A leucine on a helix near the N-terminus, flanked along the chain by prolines on one side and basic residues on the other, marked the middle of the site on this target, a helix-turn-helix transcriptional regulator from Gammaproteobacteria.

Target sequence: MKRKLPPSVNLALRKVGQDIEVGRKRRRWTEDSMAERIGVTRKTYAKIEKGDPTVSWGAVAMALFALQMTDRLRGLADSQADEVGLFAEVEQLPKRVRLPMSKGGKEGGKKGDAQ

Starting design, an 82-residue minibinder: SEAERLLRAVDRLEREFREAWEAGGMDNDALRDEALDSFETARETIRRGEVDEAFHADMRAFFALVRELIREARAAARRRAQ

Predicted structure:
Amino acid sequence: MKRKLPPSVNLALRKVGQDIEVGRKRRRWTEDSMAERIGVTRKTYAKIEKGDPTVSWGAVAMALFALQMTDRLRGLADSQADEVGLFAEVEQLPKRVRLPMSKGGKEGGKKGDAQ
Amino acid sequence: SEAERLLRAVDRLEREFREAWEAGGMDNDALRDEALDSFETARETIRRGEVDEAFHADMRAFFALVRELIREARAAARRRAQ
Repeated sequence: MKRKLPPSVNLALRKVGQDIEVGRKRRRWTEDSMAERIGVTRKTYAKIEKGDPTVSWGAVAMALFALQMTDRLRGLADSQADEVGLFAEVEQLPKRVRLPMSKGGKEGGKKGDAQ
Repeated sequence: SEAERLLRAVDRLEREFREAWEAGGMDNDALRDEALDSFETARETIRRGEVDEAFHADMRAFFALVRELIREARAAARRRAQ
């Protein structure tokens, strides 16, 4: 049963599934081989390539892992690229950087390696 | 009206997509069919008057992706013409 999702989401999922298929074929892997690599059934893997919204997030993530694309996965909702809350976080930072040495417990001198 | 302008924009983009996809000889019926279904969903939403901020955001993202597909199809068409 196809979920009723916004057009942009449905089309994006279909495109991602197609690109996963391309990545598999470029590596000359069969659908069976890919399913084994990522620990799903062939039926579940076929749904991944179709962009089926009912497959688990983890299954899609494993497909990307098999293609060596976990960097892309980490970047999907990268908070450092999302400016919506960025200025609010900066305003809440202490004026002095915390010391990673922790021995000193002081307010000055050390830049935060927090981030 | 805004609804009439939106419907014309949807119709125009779909025509452009269909022409580009055919000219490029694109071999992905599932992706084509999803795009075409999405155009119809957009029309239904507009006709129901459910055009809010979320719908506008969705349509901007949808149109951007369709235009990317059009560019890919046109590039494929140019390669075939050589």

Every structure and outcome here reflects a computed view of the interface, and none was measured in a lab.

The binder's second and third helices lay against the target from Pro6 to Gln18. That central leucine, Leu11, met binder Glu34, Ala35, Phe62, Leu65 and Leu69. Each variant made one change to the baseline, meaning the best design up to that point, and was ranked against it.

Changing alanine 30 to glycine, in the binder's second helix, raised predicted affinity. Alanine had rested against target Arg14, which glycine only grazed, and binder Glu34 lost its salt bridge to the same arginine. These lost contacts did not explain the improvement. Gly30 entered the baseline.

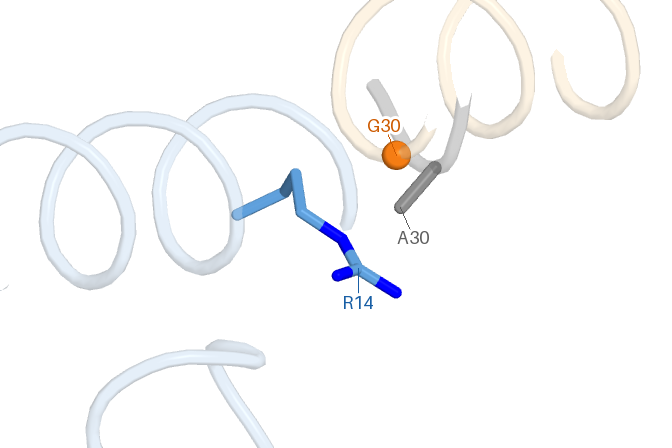
Alanine 30 to glycine beside target Arg14, with the old side chain in gray, the new in orange and target residues in blue. Dashes in these pictures mark polar contacts in a single prediction; the discussion ignores those that don't recur across predictions.

With aspartate 58 changed to lysine in the third helix, predicted affinity fell sharply. The aspartate had touched target Pro6 and hydrogen-bonded to both the backbone and side chain of Ser8. The variant could not be placed reliably on the target. A carboxylate suits the exposed backbone amides at the start of a helix, a role that a long, positive side chain probably could not fill. Asp58 stayed.

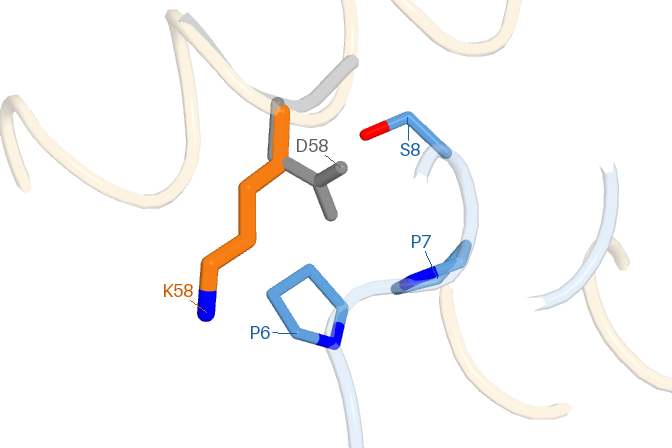
Aspartate 58 to lysine, overlaid on the earlier pose near target Pro6, Pro7 and Ser8.

Glutamate 34 to tryptophan, in the second helix, brought a large fall in predicted affinity and was dropped. Glutamate had lain against target Asn10, Leu11 and Arg14, whereas the variant yielded no dependable arrangement of the complex. The rigid indole may have been too bulky, and it also removed a negative charge from beside the arginine.

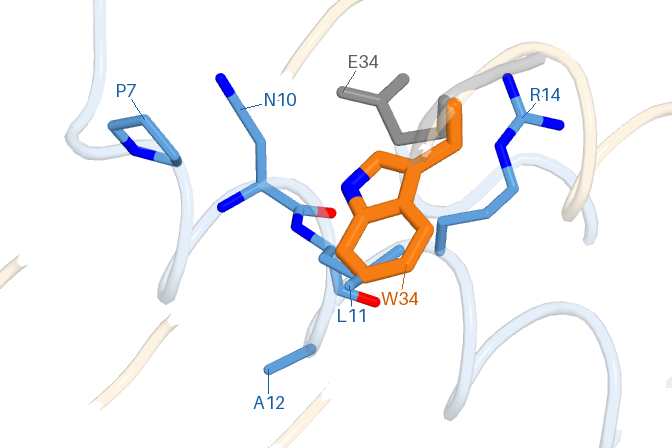
Glutamate 34 to tryptophan, overlaid on the earlier pose near target Asn10, Leu11 and Arg14.

Predicted affinity held about level when the third helix took the change of glutamate 72 to methionine. A salt bridge with target Lys15 gave way to packing against that residue. Lysine offers both a charged tip and a hydrocarbon stem, so one interaction may have compensated for the other. The baseline kept Glu72.

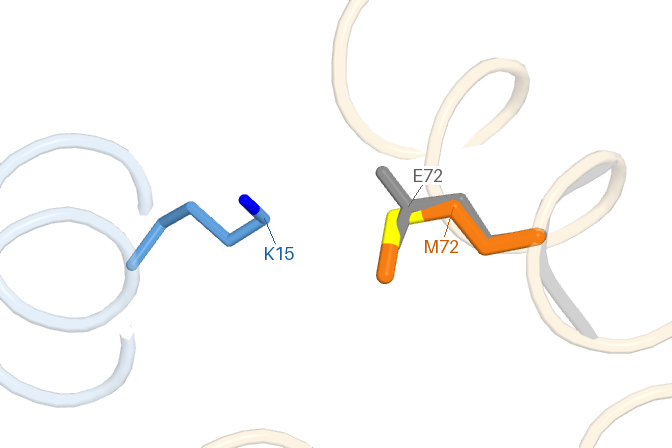
Glutamate 72 to methionine beside target Lys15.

Leucine 65 to phenylalanine, also in the third helix, lowered predicted affinity. The ring preserved leucine's contacts with target Leu11 and Ala12 and reached Lys15 as well, but the salt bridge from binder Glu72 to that lysine disappeared. The extra bulk seemed to disturb more than it added, and Leu65 was retained.

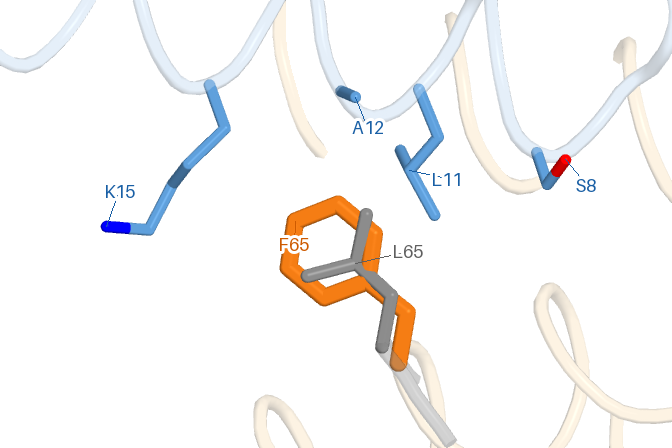
Leucine 65 to phenylalanine among target Ser8, Leu11, Ala12 and Lys15.

When glycine 30 was changed to proline, predicted affinity fell steeply. Glycine had only brushed target Arg14, yet with proline there was no trustworthy model of the bound state. Proline lacks an amide hydrogen and restricts the backbone, so it may have distorted this part of the second helix. Gly30 remained.

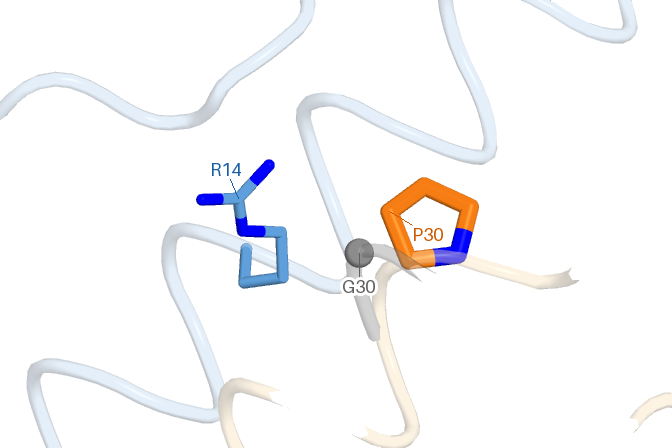
Glycine 30 to proline, overlaid on the earlier pose beside target Arg14.

Serine 38 to glycine, farther along the second helix, produced a rise in predicted affinity. Serine had sat against target Pro7, which glycine hardly reached. Binder Met59 also lost contact with Pro7, while Glu34 regained its salt bridge to target Arg14. Removing a polar group from beside the proline ring may have let the helix settle more favorably. The change was carried forward alongside Gly30.

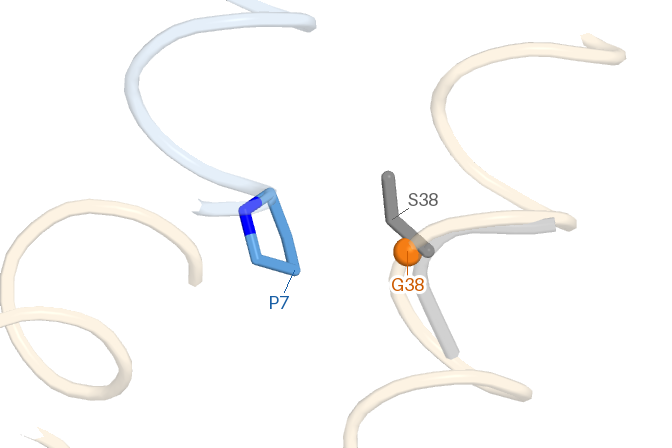
Serine 38 to glycine near target Pro7, with the old binder overlaid on the new pose.

Alanine 35 to glycine, in the same helix, left predicted affinity essentially unchanged. Most of alanine's contact with target Leu11 went with its methyl group, and Asn28, in a binder loop, lost its hydrogen bond to target Gln18. Neither interaction appeared decisive in this setting. Ala35 stayed in the baseline.

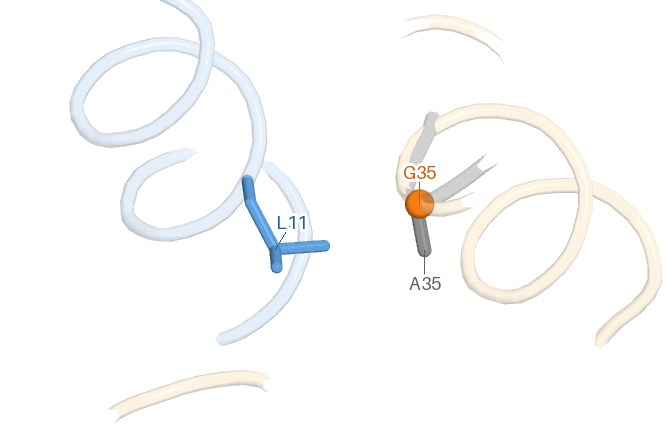
Alanine 35 to glycine near target Leu11, with the old binder overlaid on the new pose.

After the change of alanine 42 to leucine in the second helix, predicted affinity rose. Alanine had made no consistent contact with the target, but the longer leucine reached Pro7. A proline ring offers a nonpolar surface, and covering it with an aliphatic side chain was the likely benefit. Leu42 joined the two glycines in the baseline.

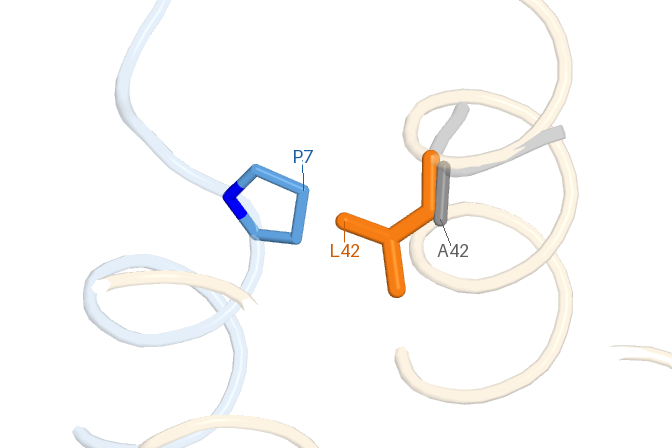
Alanine 42 to leucine beside target Pro7.

Leucine 31 to arginine, early in the second helix, sent predicted affinity far down and was discarded. Leucine had lain along target Arg14 and Lys15, while arginine touched Arg14 and Gln18. Binder Asn28 lost its hydrogen bond and packing with Gln18, and Ala35 parted from target Leu11. New contacts from binder Asp29 to Gln18 and from Leu65 to target Ser8 did not compensate. A positive charge beside two basic target residues plausibly pushed the interface out of alignment.

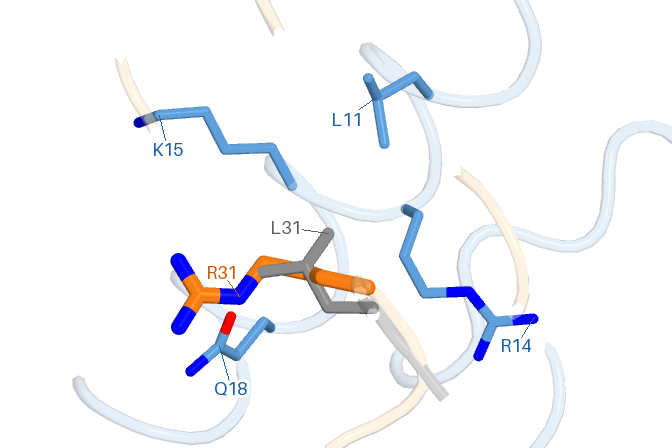
Leucine 31 to arginine among target Leu11, Arg14, Lys15 and Gln18.

Changing glutamate 44 to arginine made no appreciable difference to predicted affinity. Neither side chain at this second-helix position engaged the target consistently, which probably explained why a charge reversal was tolerated. The baseline retained Glu44.

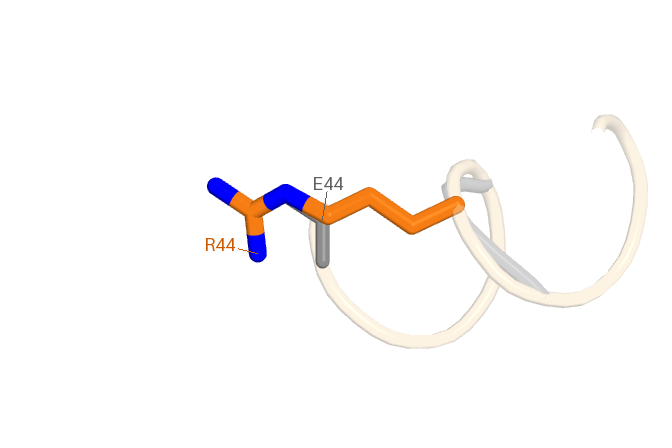
Glutamate 44 to arginine, with the old binder overlaid on the new pose and no target residue close enough to draw.

For glutamate 68 to valine, in the third helix, predicted affinity stayed about the same. Glutamate had only skimmed target Lys15, and valine made no lasting contact, so there was apparently little to lose. The change was not adopted.

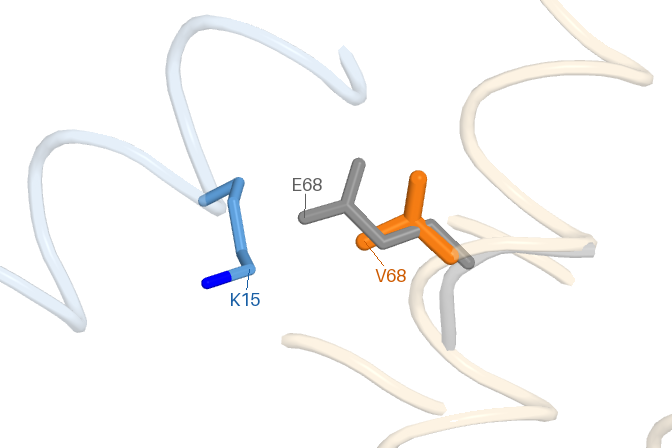
Glutamate 68 to valine near target Lys15.

Next door, leucine 69 to lysine caused predicted affinity to fall. Leucine had covered parts of target Leu11 and Lys15. The new lysine still touched Lys15 but left Leu11 and brought two positive charges close together, while binder Glu72 lost its salt bridge. Repulsion and reduced nonpolar packing could both have contributed. Leu69 was kept.

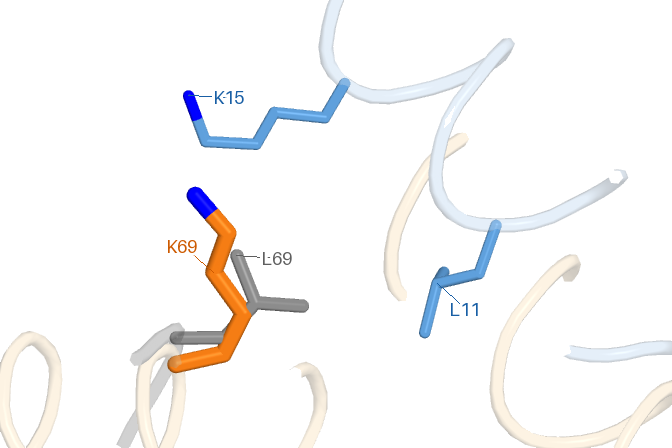
Leucine 69 to lysine beside target Leu11 and Lys15.

With leucine 65 changed to tyrosine, predicted affinity fell, and the baseline stood. Tyrosine kept contact with target Leu11 but exchanged Ala12 for Lys15, which lost both its packing with binder Leu69 and its salt bridge with Glu72. As with phenylalanine, an aromatic ring here seemed to intrude on the lysine's other partners.

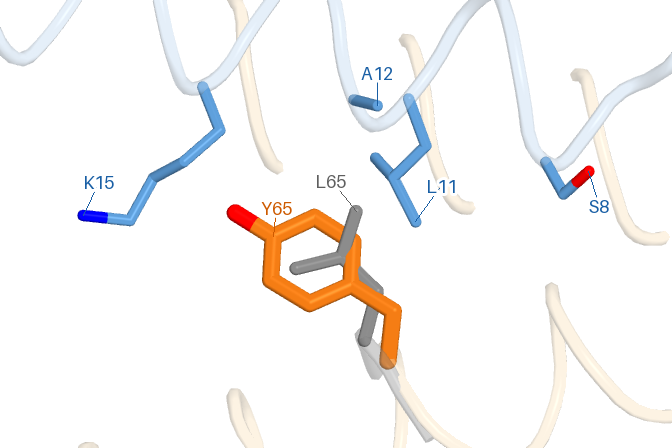
Leucine 65 to tyrosine among target Ser8, Leu11, Ala12 and Lys15.

Leucine 31 to isoleucine kept predicted affinity roughly steady. Isoleucine preserved the contacts with target Arg14 and Lys15 and added Gln18, without evident benefit. Set beside the arginine variant, this suggested that an uncharged, aliphatic side chain mattered more than its exact branching. Leu31 remained.

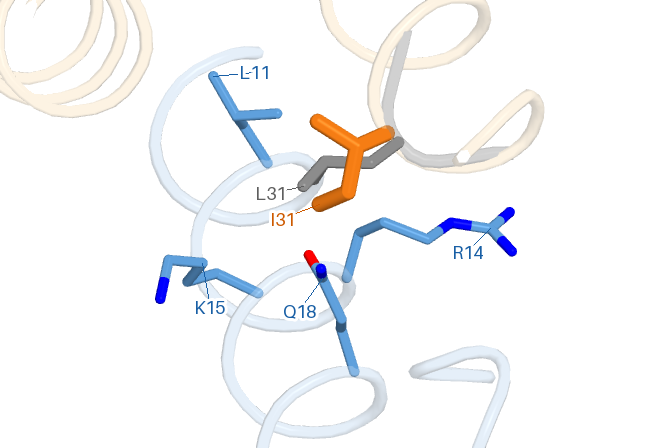
Leucine 31 to isoleucine among target Leu11, Arg14, Lys15 and Gln18.

Aspartate 58 to serine led to a fall in predicted affinity. The hydrogen bonds to target Ser8 vanished, leaving only glancing contact with Pro6, Pro7 and Ser8. Although serine can form hydrogen bonds, it probably lacked the reach and negative charge suited to this spot. Asp58 again stayed.

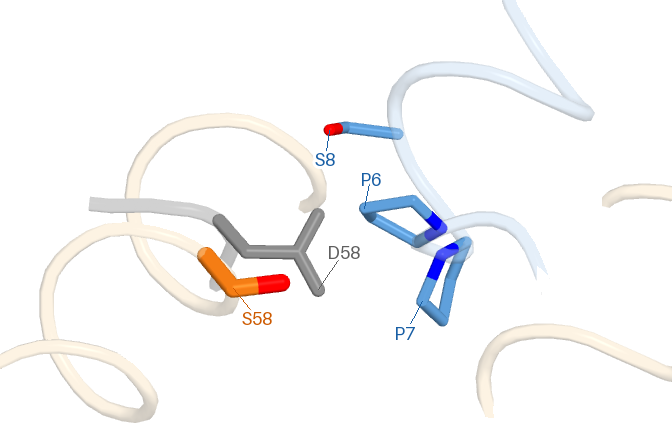
Aspartate 58 to serine near target Pro6, Pro7 and Ser8.

On changing glutamate 68 to glutamine, predicted affinity scarcely moved. Both side chains made only marginal contact with target Lys15. Together with the valine variant, this implied that the charge at position 68 contributed little, and the baseline was left as it was.

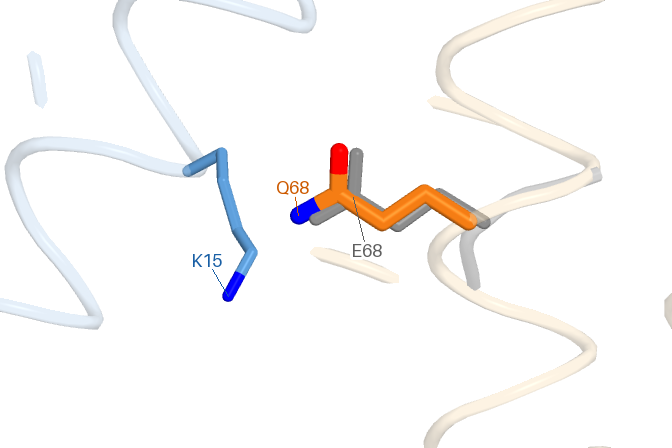
Glutamate 68 to glutamine near target Lys15.

The best design overall combined alanine 30 to glycine, serine 38 to glycine and alanine 42 to leucine. Its predicted affinity was far above that of the starting design, and its interface was modelled with confidence.

Final sequence: SEAERLLRAVDRLEREFREAWEAGGMDNDGLRDEALDGFETLRETIRRGEVDEAFHADMRAFFALVRELIREARAAARRRAQ

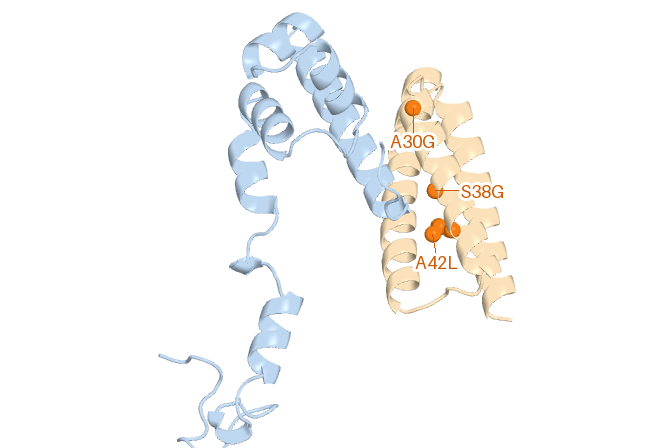
The whole final complex, with the target in pale blue, the binder in pale orange and side chains that differ from the start as orange spheres.

The predictions favored a nonpolar center around target Leu11, formed by binder Phe62, Leu65 and Leu69, although Phe62 was never varied. Toward the target's prolines, they favored Asp58 for hydrogen bonding to Ser8, leucine at 42 to reach Pro7, and glycine over serine at 38. Toward the basic end, they favored leucine or isoleucine at 31, glycine at 30 and glutamate at 34, which in the final model lay against target Asn10, Leu11 and Arg14 without a salt bridge. Binder position 72 could meet target Lys15 through either charge or packing, and positions 35, 44 and 68 tolerated the changes tried. The choices to avoid in the binder, by these predictions, were positive charge at 31, 58 or 69, aromatic bulk at 34 or 65, proline at 30, and a short, neutral serine in place of Asp58.